Designing a minibinder against a DUF4154 domain-containing protein

This site asks a binder to solve two chemical problems at once. Leucine and phenylalanine side chains offer a greasy surface to cover, but arginines, aspartates and other polar groups lie among them, and these are costly to strip of water unless they find new partners. The target was a DUF4154 domain-containing protein from Thioflexithrix psekupsensis, and the binder was a 65-residue chain with two helices and a C-terminal loop. Every structure and binding effect described here was a model's prediction, plausible perhaps, but never measured.

Target sequence: MSQVSDDYFLKSTFLLNLVRFIEWPDEPMPKPEPLYFCFFGNDSFGTALDNIREKTVRGRELIIRKNIAFFEIKTCHLLFIDASKKEELNSILEATANYPILTVGDTPDFASAGGLVNLINYQGRIMLEINIDAAQRTQLRISSRLLSLARLIEEKRSQ

Starting binder: DETVRELRRGMDNINAVLAKLRAAGGDAEARKELYAELFREQDKFDRAVEEVRERARKAGESDFQ

Predicted complex (target, then binder):
Amino acid sequence: MSQVSDDYFLKSTFLLNLVRFIEWPDEPMPKPEPLYFCFFGNDSFGTALDNIREKTVRGRELIIRKNIAFFEIKTCHLLFIDASKKEELNSILEATANYPILTVGDTPDFASAGGLVNLINYQGRIMLEINIDAAQRTQLRISSRLLSLARLIEEKRSQ
Amino acid sequence: DETVRELRRGMDNINAVLAKLRAAGGDAEARKELYAELFREQDKFDRAVEEVRERARKAGESDFQ
């Protein structure tokens, strides 16, 4: 059993924790609609997502969508962009920029490339990074406490 | 801020379970107990977050940008 599998169980835990600090523009809502957690690219999480499947956030049930197509990313509330989509990352971030979508990754350059939240492996720990430029641009409301718990990253400009 | 320290402690506790899982290797009994510990720490963190939000709401303070 690999360390990678354990890492993804903790990352699933942090995805849930993260969403509790974020409100979408249509909230509060009288009749809560589901929150769509979309996973784009290879399925690195596997069964780790069972850990959060039964949870709710502010009365909203979580619906997990795996193996989504590019045209479906705009329907997501949280979009986890797998490392297998590295070559498409800029296009994905551009396509989601004007939508209230929480983009999440777990690769070293994700946050500096324009992704909103990164789940980084650092010295044996899972830590949060937040792109402060993306945070200022987003339509999402982000808790000041989440910003205090994360390492704040400045967006890297292209050469 | 005592609220941020409480939440950070929760995150540290969750990460401490990861360290224990790595140390346990393939020990199935230890790993079973450690995953139970992980779910308990997650539940504690969930409650802490909701309490922080409730306290902010009752105080009329914005917790959001």
């Amino acid at each position: 059993m690999s360390q990678v599998s354990d890492d993804y169980f903790l990352k699933s835990t942090f995805l849930l924790n993260l969403v509790r600090f974020i409100e979408w523009p249509d909230e509060p809502m009288p009749k809560p609609e589901p929150l769509y957690f979309c996973f784009f690219g290879n399925d690195s999480f596997g069964t780790a997502l069972d850990n959060i499947r039964e949870k709710t956030v502010r009365g909203r049930e979580l619906i997990i969508r795996k193996n989504i197509a590019f045209f479906e990313i705009k329907t997501c509330h949280l979009l986890f962009i797998d490392a297998s989509k590295k070559e498409e990352l800029n296009s994905i971030l551009e396509a989601t920029a004007n939508y209230p979508i929480l983009t999440v990754g777990d690769t070293p350059d994700f946050a500096s490339a324009g992704g909103l939240v990164n789940l980084i492996n650092y010295q044996g720990r899972i830590m949060l990074e937040i792109n402060i430029d993306a945070a200022q641009r987003t339509q999402l409301r982000i808790s000041s406490r989440l910003l205090s718990l994360a390492r704040l990253i400045e967006e890297k400009r292209s050469q | 801020d005592e609220t941020v320290r409480e939440l950070r402690r929760g995150m540290d506790n969750i990460n401490a379970v990861l360290a224990k899982l790595r140390a346990a290797g393939g020990d199935a009994e230890a790993r079973k107990e450690l995953y139970a510990e992980l779910f308990r720490e997650q539940d504690k963190f969930d409650r802490a977050v909701e309490e922080v939000r409730e306290r902010a709401r009752k105080a009329g303070e914005s917790d959001f940008q």

Each round mutated the incumbent, the best design up to that point, and was compared with it. Mutations always refer to the binder.

Round 1 combined T3D and R22A in the first helix, and computed binding went up. T3 had simply rested against the target's R145, whereas D3 added a salt bridge to it. A22 gave up the arginine's salt bridge to target D7 and its hydrogen bond to the backbone of target G124. The new charge pair was the likelier source of the gain, although neither mutation was tested alone. Both were carried forward.

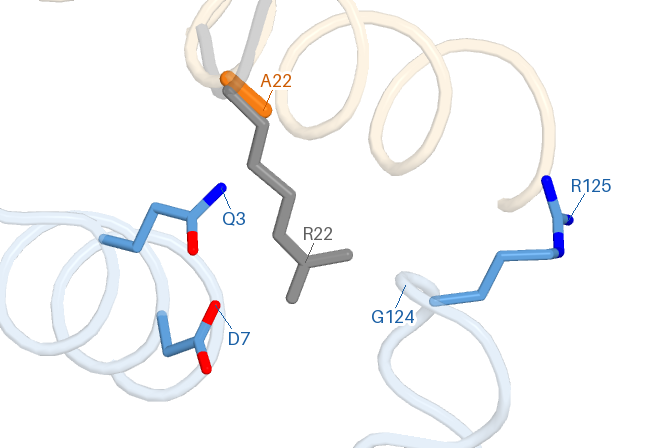
R22A near target Q3, D7, G124 and R125, with the old side chain gray, the new one orange and target residues blue. Dashes in these pictures mark polar contacts in a single prediction; the text goes by what most predictions agree on, which may be fewer bonds.

In round 2, L7W with A22Y was predicted to diminish binding. Binder L7 had nestled against target F21, R145 and L149. Tryptophan left R145 and reached target F14, N17 and L18, while binder M11 lost its hold on target L128 and L149. Y22 formed hydrogen bonds to target D7 and N121. The bulky indole may have displaced its neighbor, a cost that the new contacts did not repay. The incumbent stayed.

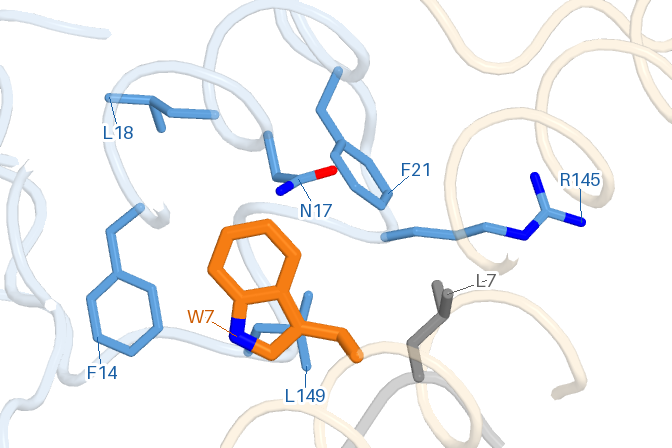
L7W among target F14, N17, L18, F21, R145 and L149.

Round 3 paired M11V with R31M, and predicted binding was far weaker. The model could not place the variant reliably, so only the old contacts offered clues. Binder M11 had reached from the first helix to target F14, L128 and L149, a span that short, branched valine may not cover. Binder R31, in the second helix, had formed a salt bridge with target D6, which methionine cannot do. The pair was dropped.

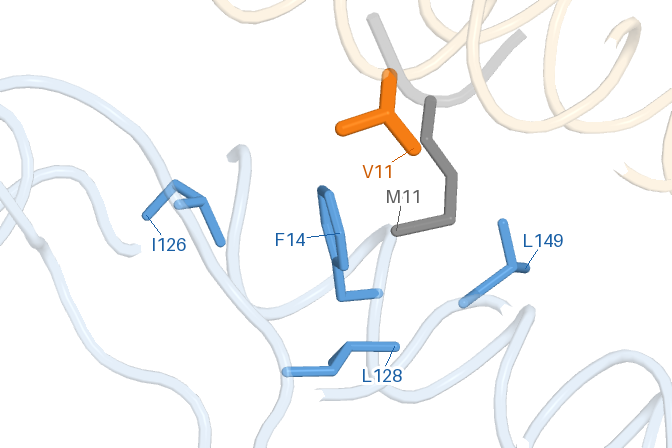
M11V with target F14, I126, L128 and L149.

M11Q and Y35W, in round 4, came out far behind in the prediction, again without a dependable pose. Glutamine put a polar amide where methionine had met hydrophobic side chains. In the second helix, tryptophan removed the hydroxyl of Y35, which had hydrogen bonded to target D6 while the ring lay against target M1 and F9. Either could explain the loss, and neither was kept.

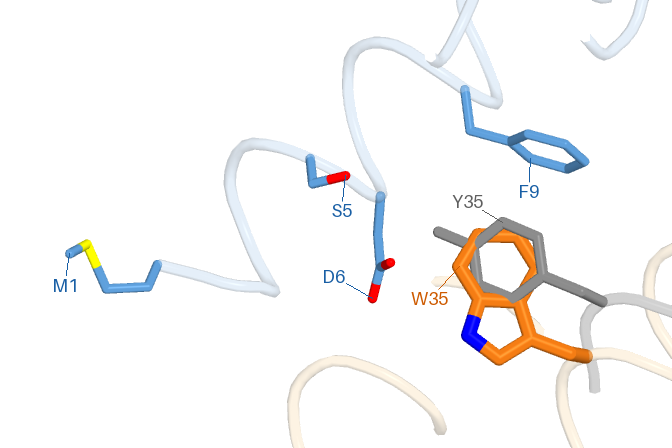
Y35W beside target M1, S5, D6 and F9.

Round 5 made Q65E at the binder's C-terminus, and computed binding was essentially unchanged. Q65 had made a backbone-to-backbone hydrogen bond with target I142, while E65 only grazed target R141 and I142. A flexible chain end may contribute little through such a bond. Glutamine was retained.

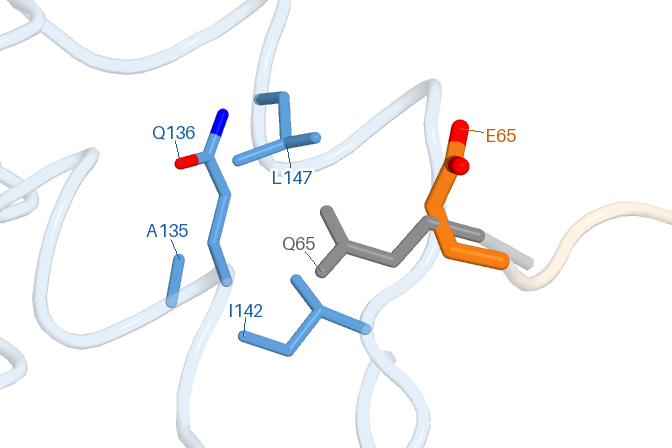
Q65E near target A135, Q136, I142 and L147.

Round 6 introduced D3S and R31W, and computed binding fell sharply. No trustworthy complex emerged. The mutations removed the charges that had paired with target R145 and D6, respectively. Since the starting design had docked with an uncharged residue at position 3, suspicion fell more on losing R31. The incumbent stood.

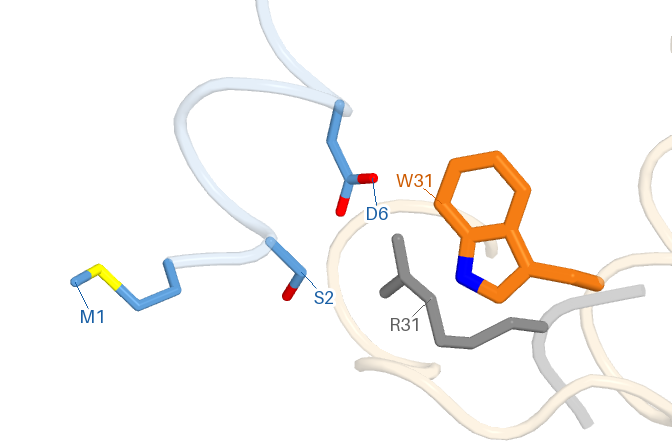
R31W next to target M1, S2 and D6.

With V4Q, in round 7, the design was predicted to bind more tightly. Valine in the first helix had touched only target S148. Glutamine kept that contact, lay along target R145, and hydrogen bonded to both its side chain and its backbone. This single mutation earned the credit, probably because a longer, polar side chain could satisfy groups that valine could not. It became part of the incumbent.

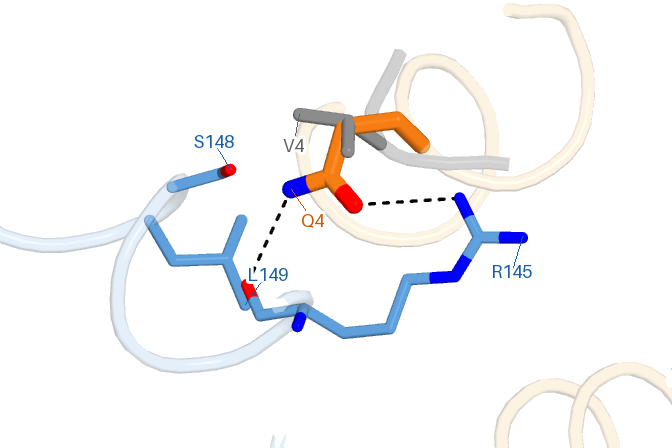
V4Q with target R145, S148 and L149.

Round 8 tried F45N in the second helix, which left predicted binding about level. The ring had covered target N17 and F21, whereas asparagine hydrogen bonded to N17. Nearby, binder Q42 exchanged its bond to N17 for bonds to target T13 and the F9 backbone. Polar contacts apparently made up for the lost packing, but with no gain, F45 stayed.

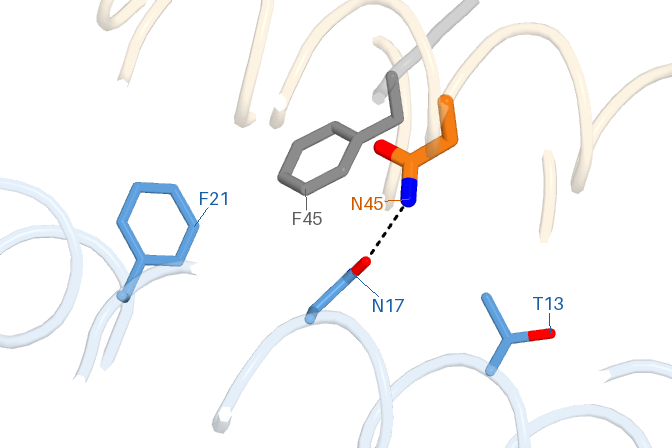
F45N facing target T13, N17 and F21.

In round 9, D12H plus Y35A was predicted to diminish binding severely, and the model found no convincing pose. Binder D12, in the first helix, had formed a salt bridge with target R125, which histidine cannot reproduce. Alanine removed both the ring that met target F9 and the hydroxyl that met target D6. As in round 4, a tyrosine-specific fit was plausible but unproven. Both mutations were discarded.

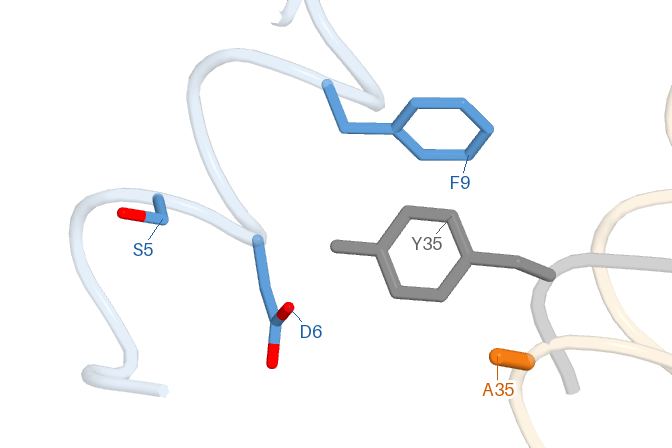
Y35A beside target S5, D6 and F9.

Round 10 brought A22R and S62Y, and the pair came out ahead in the prediction. A22 had made no lasting contact, while the restored arginine regained its salt bridge to target D7 and its bond to the G124 backbone. Loop position 62 made no stable contact as either serine or tyrosine. Arginine was thus the more obvious contributor, suggesting that round 1 had gained despite R22A, though an indirect effect of Y62 remained possible. Both were carried forward.

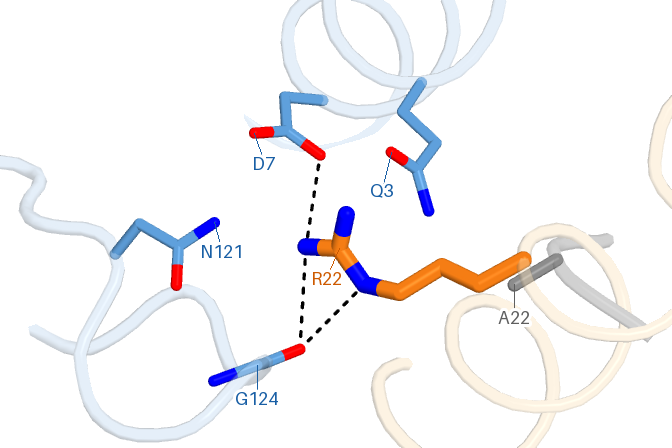
A22R near target Q3, D7, N121 and G124.

Predicted binding was weaker in round 11, with L21P and F39Y. Binder L21 had leaned on target D6, and proline lost that contact. Position 39, in the second helix, touched target N51 with either ring. Proline lacks the backbone NH that a helix needs, so distortion of the first helix was a reasonable suspect, particularly as binder I14 also slipped off target L10 and F14. The incumbent was unchanged.

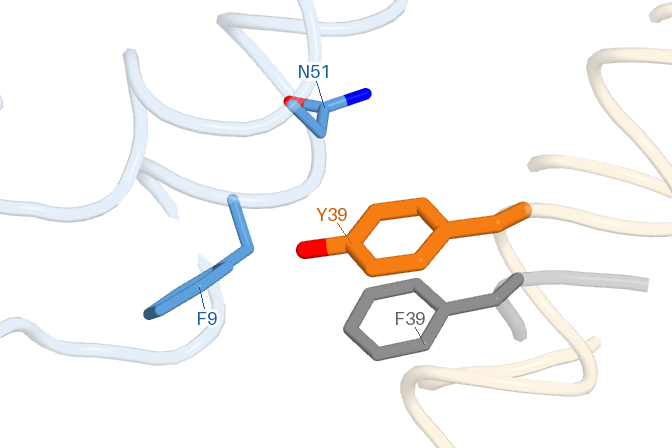
F39Y with target F9 and N51.

Round 12 changed the same positions with L21R and F39T, and computed binding dropped steeply, leaving no reliable pose. Arginine might have seemed a natural partner for target D6, but binder R31 and Y35 already served that residue. Threonine, meanwhile, removed the ring that had reached target N51. Crowding or lost packing could have been responsible, and the pair was set aside.

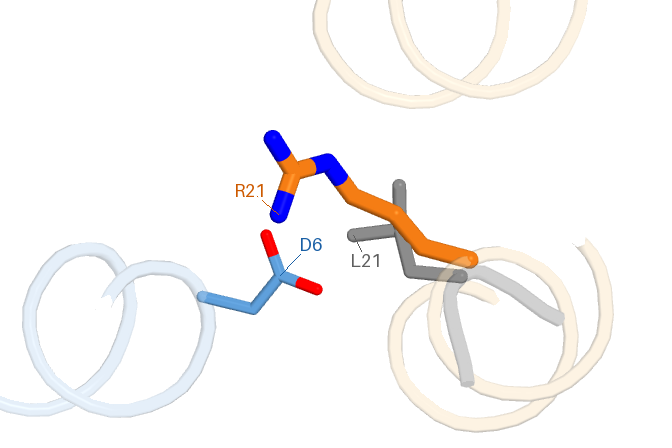
L21R laid onto the earlier design's pose, beside target D6.

V49I and E50Q, tried in the second helix in round 13, made no appreciable difference to computed binding. Isoleucine kept valine's contacts with target R20 and F21 and added N17. Glutamine still touched R20 but lost the salt bridge. The effects may have cancelled, or binder D46, which also paired with R20, may have sufficed. Neither was adopted.

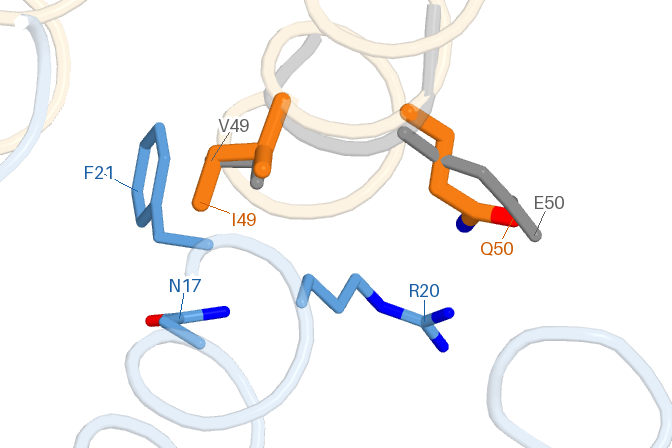
V49I and E50Q with target N17, R20 and F21.

Round 14 combined D1G with L7A, and the design was predicted to bind much more weakly. Glycine erased the N-terminal salt bridge to target R145. Alanine kept only target L149 among leucine's partners, losing F21 and R145. Binder D3 and Q4 also lost their polar bonds to R145, so the whole arrangement around that arginine seemed to loosen. Together with round 2, this suggested that position 7 suits a medium-sized hydrophobe. The incumbent remained.

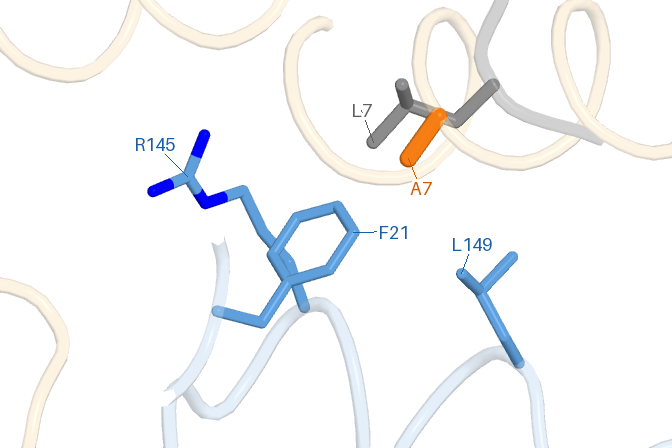
L7A facing target F21, R145 and L149.

In round 15, F45M alone sent computed binding down. Phenylalanine had lain against target N17, but methionine scarcely reached it, and binder D46 lost its hydrogen bond to N17 while gaining a salt bridge to target K55. Since asparagine had been tolerated in an earlier incumbent, engaging N17 may have mattered more than hydrophobicity. F45 was kept.

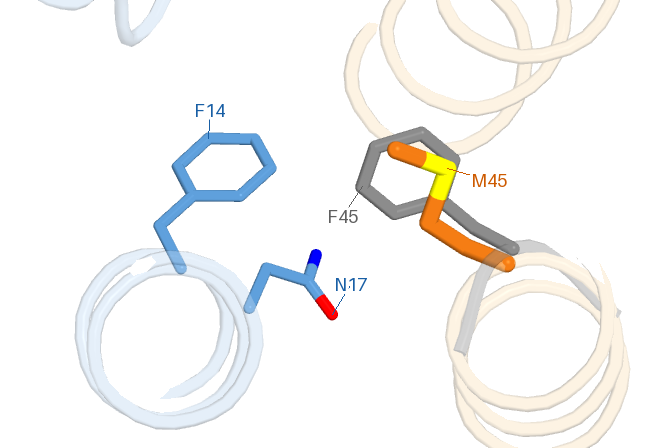
F45M near target F14 and N17.

Round 16 tested R31V with D63E, which came out far behind in the prediction and could not be docked with confidence. Valine abolished the salt bridge to target D6. In the loop, D63 had hydrogen bonded to target S143 and S144, a geometry that longer glutamate might upset. Every variant lacking R31 had fared this badly, though each carried a second mutation. Neither change was kept.

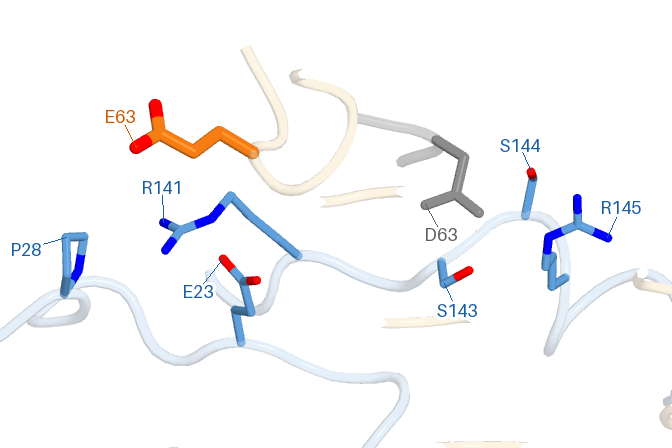
D63E laid onto the earlier design's pose, near target E23, P28, R141, S143, S144 and R145.

F64Y, in round 17, left predicted binding much as it was. Phenylalanine in the loop had rested on target E23, R141, I142 and S143. Tyrosine instead touched target L147 and made a backbone hydrogen bond with I142. The loop seemed able to accommodate either ring, and F64 stayed.

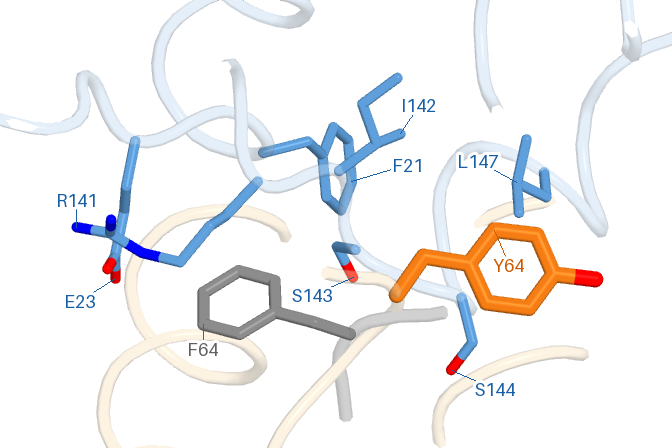
F64Y among target F21, E23, R141, I142, S143, S144 and L147.

The best design overall was the incumbent from round 10. It differed from the start by T3D, V4Q and S62Y, with R22 restored. Its modelled interface was confident, and its predicted binding was far stronger than that of the starting binder.

Final binder: DEDQRELRRGMDNINAVLAKLRAAGGDAEARKELYAELFREQDKFDRAVEEVRERARKAGEYDFQ

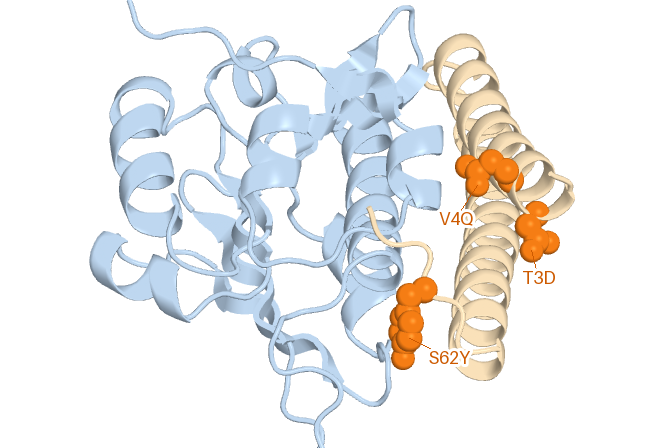
The final complex, with the target pale blue, the binder pale orange and side chains that differ from the start as orange spheres.

For this target, the predictions favored a hydrophobic center with matched polar partners around it. In the center, binder L7 and M11 covered target F21, L128 and L149, supported by the untested binder I14 and L18 over target L10. Target R145 was best served by acids at binder positions 1 and 3 and glutamine at 4, the most clearly isolated gain. At the other end, the predictions favored binder R22 for target D7, and R31 and Y35 for target D6. Binder D12 paired with target R125, and D63 with target S143 and S144. Most of these preferences rested on paired mutations, so individual contributions remained uncertain.

Binder position 45 appeared to need a side chain that engages target N17, while positions 49, 50, 64 and 65 tolerated conservative changes without benefit. The predictions argued against shrinking or greatly enlarging L7, making M11 shorter or polar, replacing Y35, putting proline in the first helix, and removing the charges that meet the target's D6, R125 and R145.